The target was a CMP/dCMP-type deaminase domain-containing protein from an unclassified member of the Kyanoviridae: MATKSPLKKQFLDSAIAVAMASNAPKKMGAILLRRNRIVSSAVNNYNRTHPIQYWAAQNAAMIFNEPQLEKKVYLHSEISALIKAKEDADTIIVCRVGGHGGKELRNSRPCSICSTYIRSCSDVVHVHYSTPNGFLYEYWG

The starting design was a 75-residue minibinder: MSRRSDTRRERRARRRAFRAIMEEALKVQAAAPRGSSEEARRRLLRKAAKAIRRFGNPDFNMFIVNMVQQVLAQQ

This is the structural model for those sequences.
């Protein structure tokens, strides 16, 4: 069940800024928090792969019987942030920006690849993501 | 039966076990061009099997099984 994100504006603004720094056509960013402190951040990168991204994509393709997910081997912002993290995180903020000027919020709810990875392989249970109408929150614990 | 089997302590333990298995899997995969040792492959399998039995989490188990199968298939 999704509700309006209760996060402080500074964290939501940080997620927007991270997403804007992406060089990808679909600009995505992710921030990991532990309580109220930023643990790591990352953008998507179409020029970089990682064994964890590949394995996550293969796994999701099998679970959902969607073979084309196997092709999504470029590094997603969520998985990249989780790989970079040096400590446990309980919260992730995902953001996508687009439109004229590159500041319009777009839907960034973690896809089946990243959602499966987050649920199975991370400590994250508080998931915040952008939509055209603002940020939503879901509890995944 | 309780639905709170996935407490914060359990999630943290599962994440740490996942990182240990992942580190071993990356070593095995990195050695694949020259051929990883059978001991390294057995160590990966033992860690994976132990974690699967310990946590009993369907999503975690499926990820681990699929990952290990893919890593070993590259040998």
């Amino acid at each position: 069940m999704a509700t309006k994100s209760p996060l402080k504006k500074q964290f939501l603004d940080s997620a927007i800024a991270v997403a804007m720094a992406s060089n990808a056509p679909k600009k995505m960013g992710a921030i990991l928090l532990r309580r109220n402190r930023i643990v790591s951040s990352a953008v998507n990168n179409y020029n970089r792969t990682h064994p964890i991204q590949y394995w996550a994509a293969q796994n999701a393709a099998m679970i959902f019987n969607e073979p084309q997910l196997e092709k999504k081997v470029y590094l997603h912002s969520e998985i990249s942030a989780l790989i970079k993290a040096k400590e446990d995180a309980d919260t992730i903020i995902v953001c996508r920006v687009g439109g004229h000027g590159g500041k319009e919020l777009r839907n960034s709810r973690p896809c089946s690849i990243c959602s499966t990875y987050i649920r199975s392989c991370s400590d994250v249970v508080h998931v915040h993501y952008s939509t055209p109408n603002g940020f939503l929150y879901e509890y995944w614990g | 039966m309780s639905r709170r089997s996935d407490t914060r302590r359990e999630r943290r333990a599962r994440r740490r076990a996942f990182r240990a298995i992942m580190e071993e899997a990356l070593k095995v995969q990195a050695a694949a061009p020259r051929g990883s040792s059978e001991e390294a492959r057995r160590r990966l399998l033992r860690k994976a099997a132990k974690a699967i039995r310990r946590f009993g989490n369907p999503d975690f188990n499926m990820f681990i099984v699929n990952m290990v199968q893919q890593v070993l298939a590259q040998q």

The site had a largely hydrophobic centre, formed by target Ile52, Trp55, Tyr117 and Cys121, and a charged edge bearing target Asp88, Asp123 and Arg34. The binder's first and third helices covered the centre, while arginines early in the first helix faced the edge. All structures and outcomes here were computed predictions, untested by experiment.

## Trial 1: Phe63Leu

Phe63Leu altered the binder's third helix, where the phenyl ring lay among target Trp55, Ala56, Asn59, Tyr117 and Cys121. In this variant, the predicted interaction was greatly weakened relative to the start, which remained the running best. No reliable binding arrangement emerged. Leucine is hydrophobic too, but probably could not fill the space of a broad, flat ring.

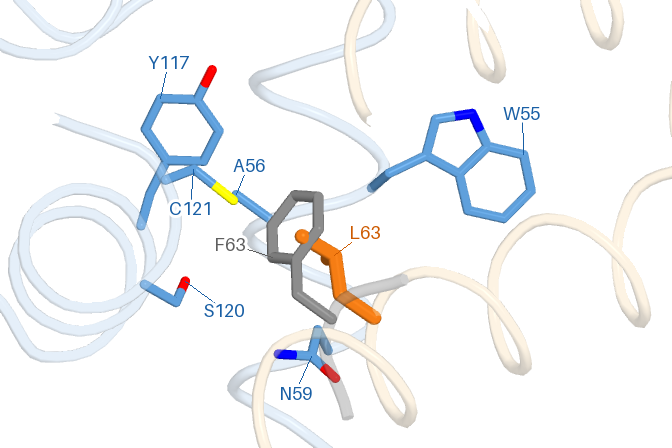
Binder Phe63Leu, with the old side chain gray and the new one orange, among target Trp55, Tyr117 and Cys121 in blue. The close-ups each come from a single predicted structure, whose polar contacts are dashed; the description keeps to bonds found in a majority of the models.

## Trial 2: Met62Ile and Val71Ile

On the same helix, binder Met62 had touched target Ile63, and binder Val71 target Trp55. Replacing both with isoleucine was a probable impairment, and the pair was dropped. The binder's placement became uncertain. Isoleucine is stiffer than methionine and larger than valine, so either position may have fitted poorly.

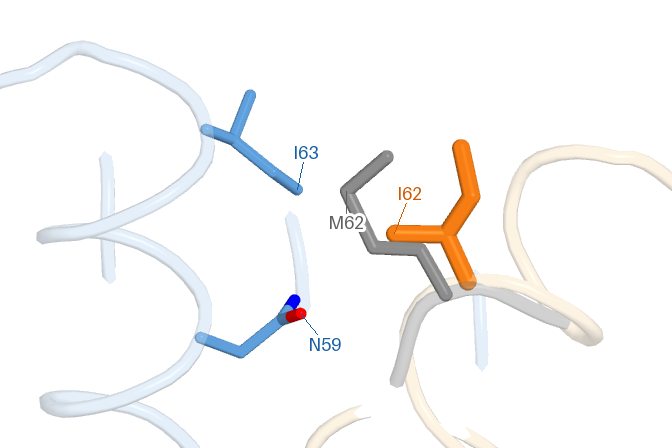
Binder Met62Ile beside target Asn59 and Ile63.

## Trial 3: Phe18Tyr and Asp59Gly

Binder Phe18, on the first helix, rested against target Tyr117 and Cys121, while binder Asp59, on the third, grazed target Ser120. As a variant of the running best, Phe18Tyr with Asp59Gly was a weaker predicted binder and was set aside. It gave no dependable complex to inspect. Burying a hydroxyl could have been costly, as could putting flexible glycine in a helix.

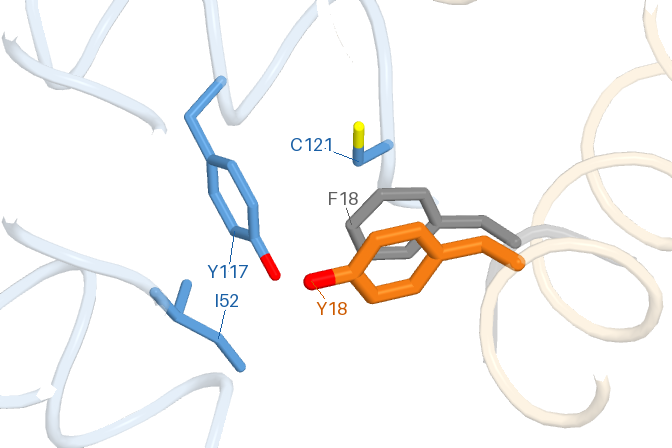
Binder Phe18Tyr near target Ile52, Tyr117 and Cys121.

## Trial 4: Phe18Leu and Met22Tyr

These replacements lay a helical turn apart, where binder Phe18 met target Tyr117 and Cys121, and binder Met22 met target Ile52 and Trp55. The variant was predicted to bind much worse and was discarded. Its position on the target was unresolved. Tyrosine may have crowded a space that suited pliable methionine, though its effect could not be separated from the leucine's.

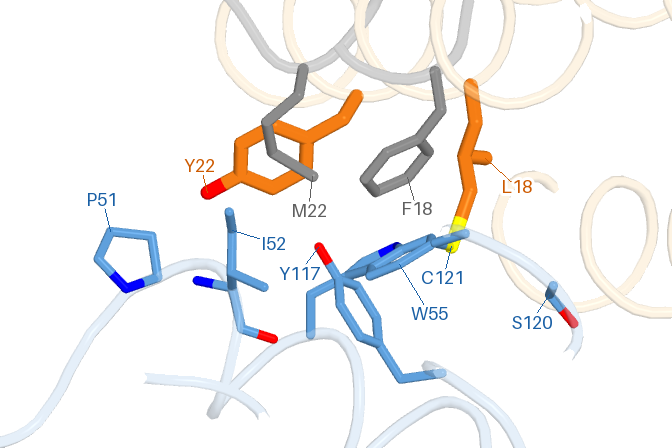
Binder Met22Tyr and Phe18Leu facing target Ile52, Trp55, Tyr117 and Cys121.

## Trial 5: Asp59Leu

Asp59Leu exchanged a binder carboxylate that only brushed target Ser120 for a hydrocarbon of similar shape. With it, the binder's modelled hold tightened greatly, and this became the running best.

The leucine lay against target Arg119 and Ser120, although binder Arg19 lost its hydrogen bond to the backbone of target Ala85. A nearby arginine might seem to call for an acid, but the aspartate had formed no salt bridge with it. Arginine also has a long aliphatic stem, and leucine probably covered such nonpolar surface without the cost of stripping water from a charge.

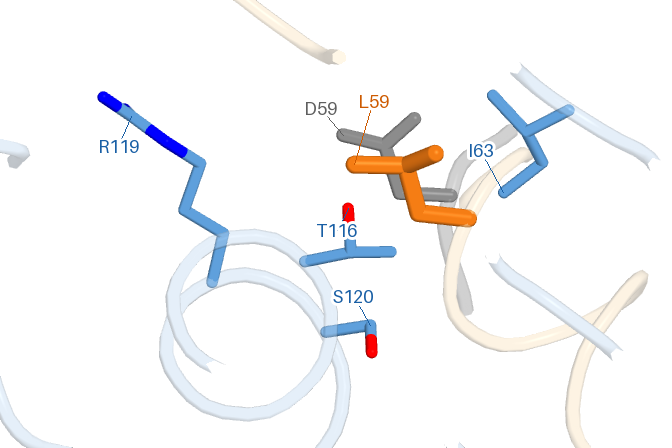
Binder Asp59Leu beside target Thr116, Arg119 and Ser120.

## Trial 6: Arg3Gln and Arg15His

Binder Arg3 sat in a loop with no lasting target contact. Binder Arg15, on the first helix, formed a salt bridge with target Asp88, hydrogen-bonded to the backbone of target Glu87 and touched target Ser122. In the Arg3Gln and Arg15His variant, the computed interaction was weakened, so neither was kept.

His15 still reached target Ser122 but offered Asp88 a hydrogen bond in place of the salt bridge. Hydrogen bonds from binder Arg19 to the target Ile83 backbone and from binder Asn66 to target Asn59 also disappeared. Together, these losses may explain the decline.

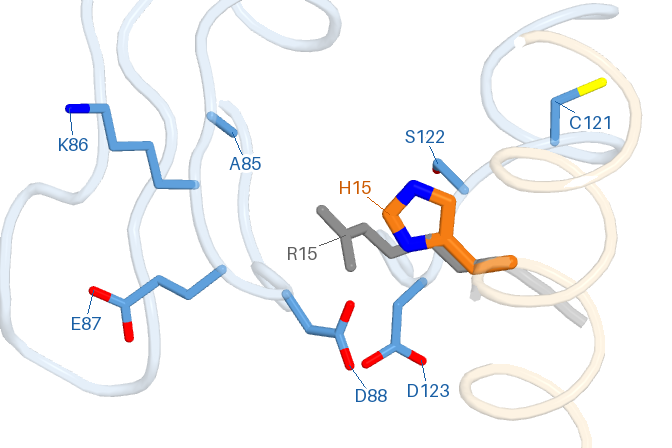
Binder Arg15His near target Glu87, Asp88 and Ser122.

## Trial 7: Arg15Ser and Phe18Ser

Serine replaced both binder Arg15, which engaged target Glu87, Asp88 and Ser122, and binder Phe18, which leaned on target Tyr117 and Cys121. The prediction was an improvement in binding, and both serines joined Leu59 in the running best.

Ser15 nestled against target Ser122 and Asp123, and Ser18 hydrogen-bonded to the backbone of target Cys121. Binder Met22 now reached target Tyr117, while binder Arg14 and Arg19 lost hydrogen bonds to the target backbone at Ser120 and Ile83. Smaller side chains may have let the helix settle more comfortably, but neither serine could be credited alone.

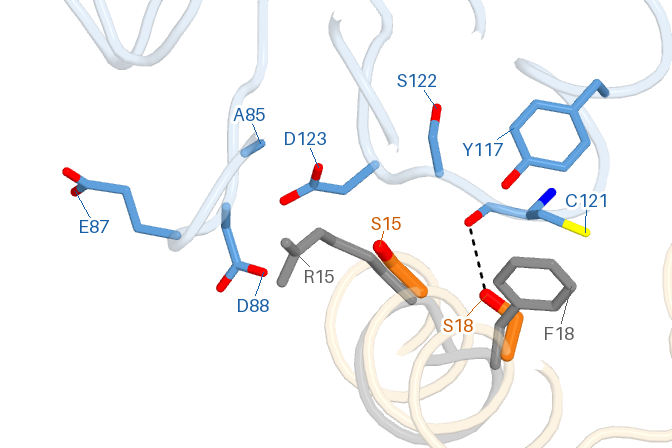
Binder Arg15Ser and Phe18Ser opposite target Asp88, Tyr117, Cys121, Ser122 and Asp123.

## Trial 8: Arg12Lys

Binder Arg12, on the first helix, made salt bridges with target Asp88 and Asp123. Compared with the running best, Arg12Lys was a weaker binder in the prediction, and arginine stayed. Lysine touched both acids but bridged only to Asp88, and its charge lay close to target Arg34. Arginine's broad guanidinium group was probably better at spanning the acids.

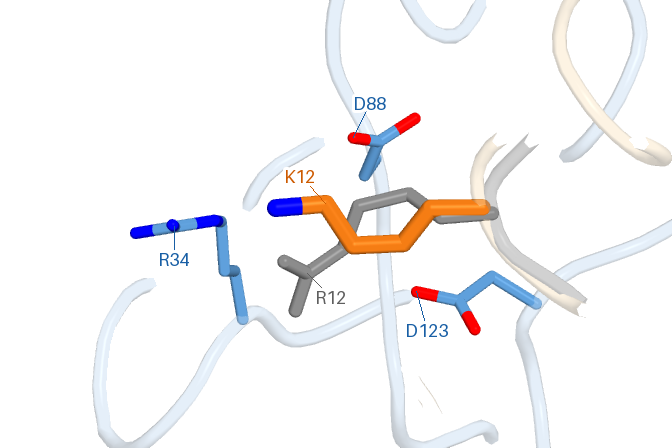
Binder Arg12Lys among target Arg34, Asp88 and Asp123.

## Trial 9: Met22Ile and Gln29Val

Further along that helix, binder Met22 contacted target Ile52 and Tyr117, and binder Gln29 skimmed target Pro51 and Trp55. The Met22Ile and Gln29Val variant was expected to bind far worse and was not retained. Without a trustworthy bound structure, contacts could not explain this. Valine's poor helix propensity might have contributed, alone or in combination with a second beta-branched residue.

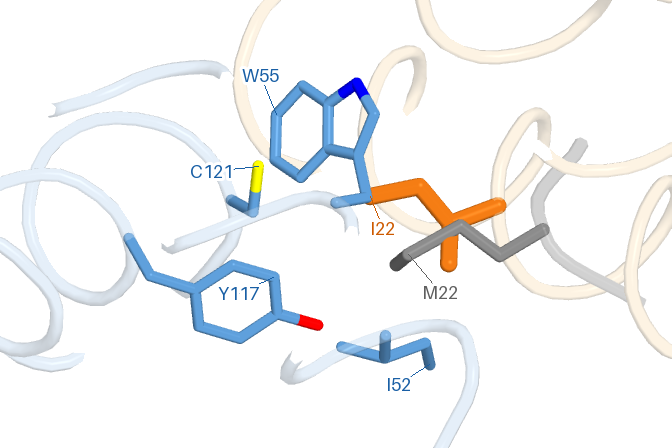
Binder Met22Ile near target Ile52, Trp55 and Tyr117.

## Trial 10: Phe60Tyr and Gln70Lys

On the third helix, binder Phe60 made glancing contact with target Ser120, and binder Gln70 lay against target Gln58. With Phe60Tyr and Gln70Lys, the predicted hold loosened, leaving the running best unchanged.

Tyr60 only grazed target Ser120 and Cys121, Lys70 still met target Gln58, and binder Arg14 regained its hydrogen bond to the target Ser120 backbone. Nothing in these contacts accounted for the loss.

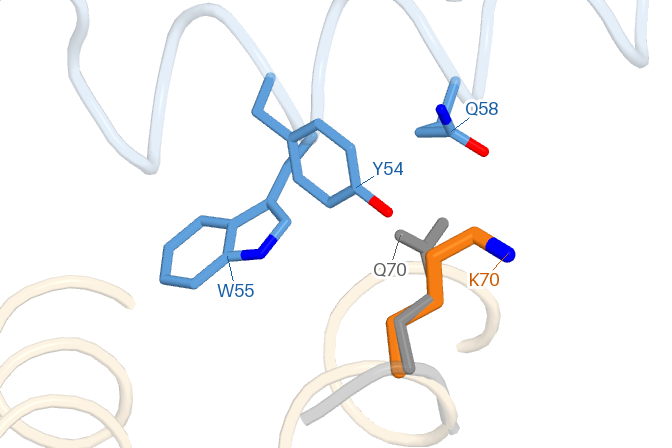
Binder Gln70Lys beside target Tyr54, Trp55 and Gln58.

## Trial 11: Arg11His and Phe63Leu

Binder Arg11, on the first helix, ran alongside target Asp123 and Val125, while binder Phe63 occupied the pocket by target Trp55 and Tyr117. In the Arg11His and Phe63Leu variant, the modelled interaction was severely weakened, and both were rejected. The binder could not be placed reliably. Phe63Leu alone had done the same to the starting design, making it the likelier cause.

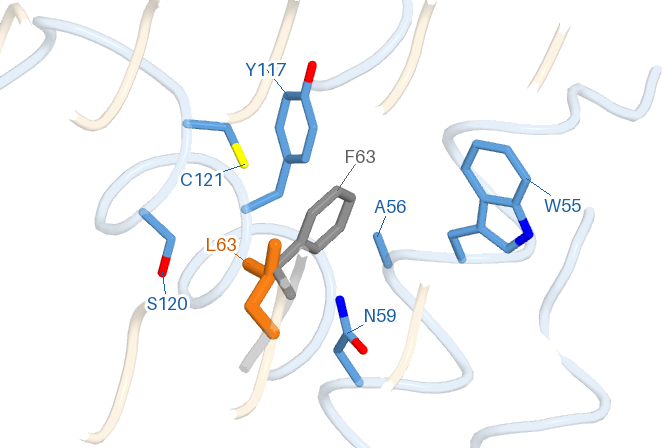
Binder Phe63Leu among target Trp55, Ala56, Asn59, Tyr117 and Cys121.

## Trial 12: Leu26Val and Phe63Gln

Leu26Val shortened a first-helix side chain touching target Pro51 and Trp55, and Phe63Gln replaced the binder's ring beside target Trp55 and Tyr117 with an amide. The pair was a large predicted impairment and went no further. No convincing complex formed. A polar amide probably suited the mostly nonpolar pocket poorly, and valine's shorter reach may have added to the loss.

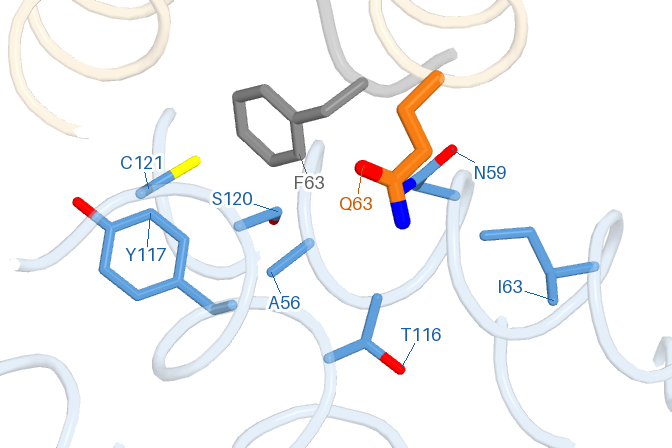
Binder Phe63Gln near target Ala56, Asn59, Tyr117 and Cys121.

## Trial 13: Arg14Lys and Leu59Asn

Both binder positions faced target Arg119 and Ser120, Arg14 touching them lightly and Leu59 more closely. As a variant of the running best, Arg14Lys with Leu59Asn was a far weaker computed binder and was dropped.

Lys14 kept the same faint contacts, but binder Asn59 lost target Arg119 and scarcely reached Ser120. It resembled the original aspartate, suggesting that the loss of nonpolar packing was mainly responsible.

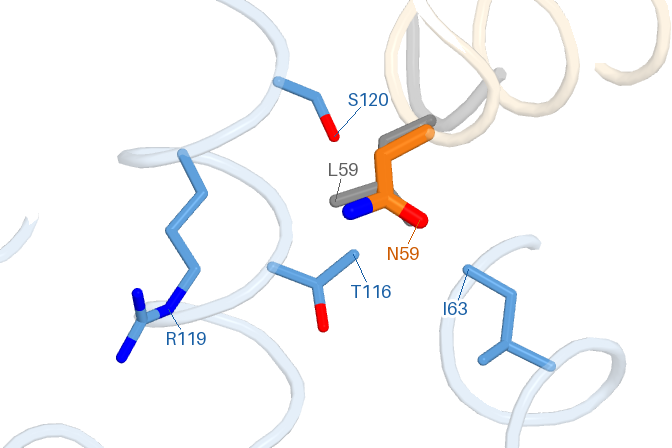
Binder Leu59Asn beside target Thr116, Arg119 and Ser120.

## Trial 14: Ser15Ile

Ser15Ile enlarged the binder side chain next to target Ser122 and Asp123. The variant was predicted to bind much worse, so serine remained.

Isoleucine kept those neighbours and added target Cys121. However, binder Arg12 and Arg16 lost their salt bridges to target Asp88, and binder Ser18 lost its hydrogen bond to the target backbone. Bulk branching so near the helix probably wedged the surfaces apart, trading surrounding polar bonds for a little local contact.

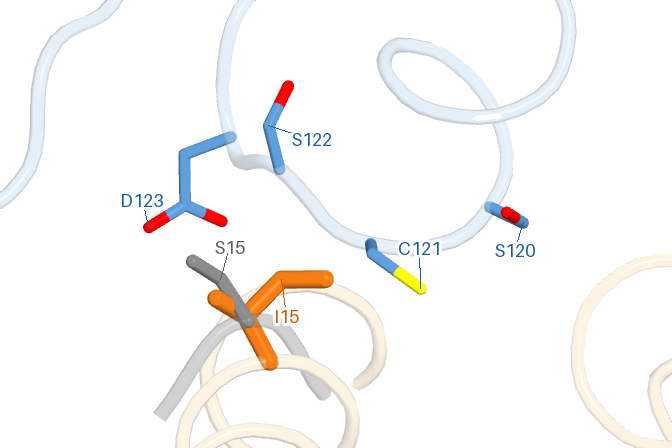
Binder Ser15Ile against target Cys121, Ser122 and Asp123.

## Trial 15: Met22Ile and Gln70His

Binder Met22 sat against target Ile52 and Tyr117, and binder Gln70 against target Gln58. With Met22Ile and Gln70His, the computed hold tightened, and both entered the running best.

Ile22 kept methionine's partners, His70 lay against target Tyr54 and Trp55, and binder Arg19 recovered its hydrogen bond to the target Ala85 backbone. Histidine's ring plausibly suited those aromatic neighbours, although neither replacement was tested alone. Isoleucine was evidently acceptable here, so the loss in trial 9 probably came from Gln29Val or from that particular pairing.

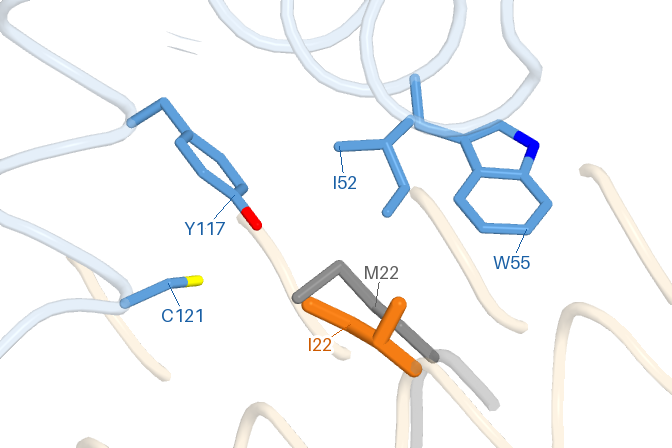
Binder Met22Ile among target Ile52, Trp55, Tyr117 and Cys121.

## Trial 16: Phe60Lys and Met67Ile

On the third helix, binder Phe60 just reached target Ser120, and binder Met67 rested on target Trp55. In the Phe60Lys and Met67Ile variant, the predicted interaction was greatly weakened, and neither was adopted. The bound geometry was too uncertain to read. Isoleucine may have fitted the tryptophan less well, or lysine may have disturbed the binder's own packing.

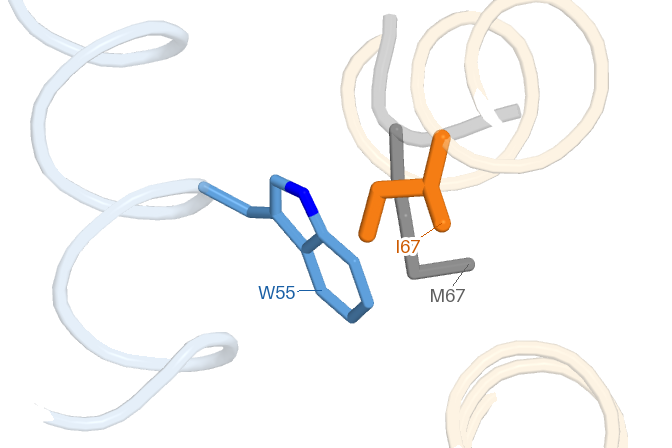
Binder Met67Ile beside target Trp55.

## Trial 17: Ile22Lys and Phe63His

Binder Ile22 touched target Ile52 and Tyr117, and binder Phe63 filled the adjoining pocket by target Trp55. Ile22Lys with Phe63His amounted to a large predicted impairment, and the running best stood. No well-defined complex resulted. Both replacements brought polar groups into the hydrophobic centre, where shedding water was probably costly.

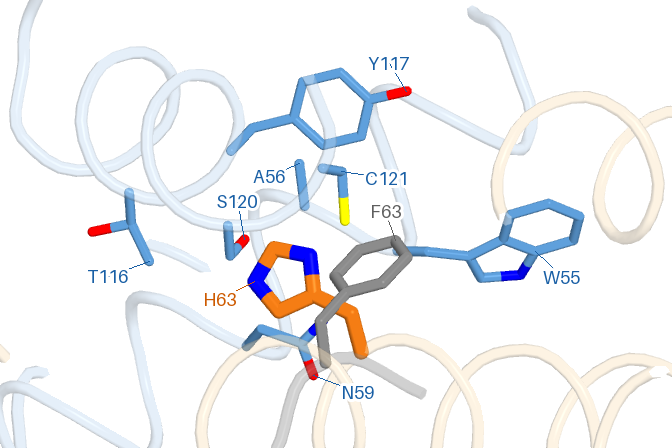
Binder Phe63His among target Trp55, Asn59, Tyr117 and Cys121.

## The overall best and what the target wanted

The overall best came from trial 15, carried Arg15Ser, Phe18Ser, Met22Ile, Asp59Leu and Gln70His, and was predicted to bind far better than the start, with a confidently modelled interface: MSRRSDTRRERRARSRASRAIIEEALKVQAAAPRGSSEEARRRLLRKAAKAIRRFGNPLFNMFIVNMVQHVLAQQ

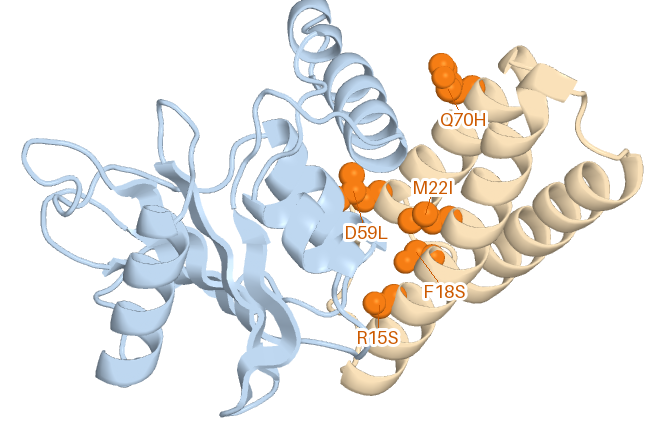
The whole final complex, with the target pale blue, the binder pale orange and side chains that differ from the start as orange spheres.

The predictions favored a hydrophobic centre built around binder Phe63; every variant with leucine, glutamine or histidine there fared far worse, though only leucine was tested alone. They also favored a nonpolar side chain at binder position 22 against target Ile52 and Tyr117, and leucine at 59 against target Arg119 and Ser120, the only gain traced to a single replacement. In the best design, target Trp55 was further enclosed by binder Ala25, Leu26, Gln29, Met67, His70 and Val71, while binder Asn66 hydrogen-bonded to target Asn59.

Toward the edge, the predictions favored small polar residues together at binder positions 15 and 18, facing target Cys121 to Asp123, and arginine over lysine at 12. Binder Arg11 and Arg16 supplied the final salt bridges to target Asp123 and Asp88, respectively. The modelled outcomes argued against branched bulk at binder position 15, a short polar side chain at 59 and, more tentatively, charge at 22 or beta-branched replacements around target Trp55 at binder positions 26, 29, 67 and 71.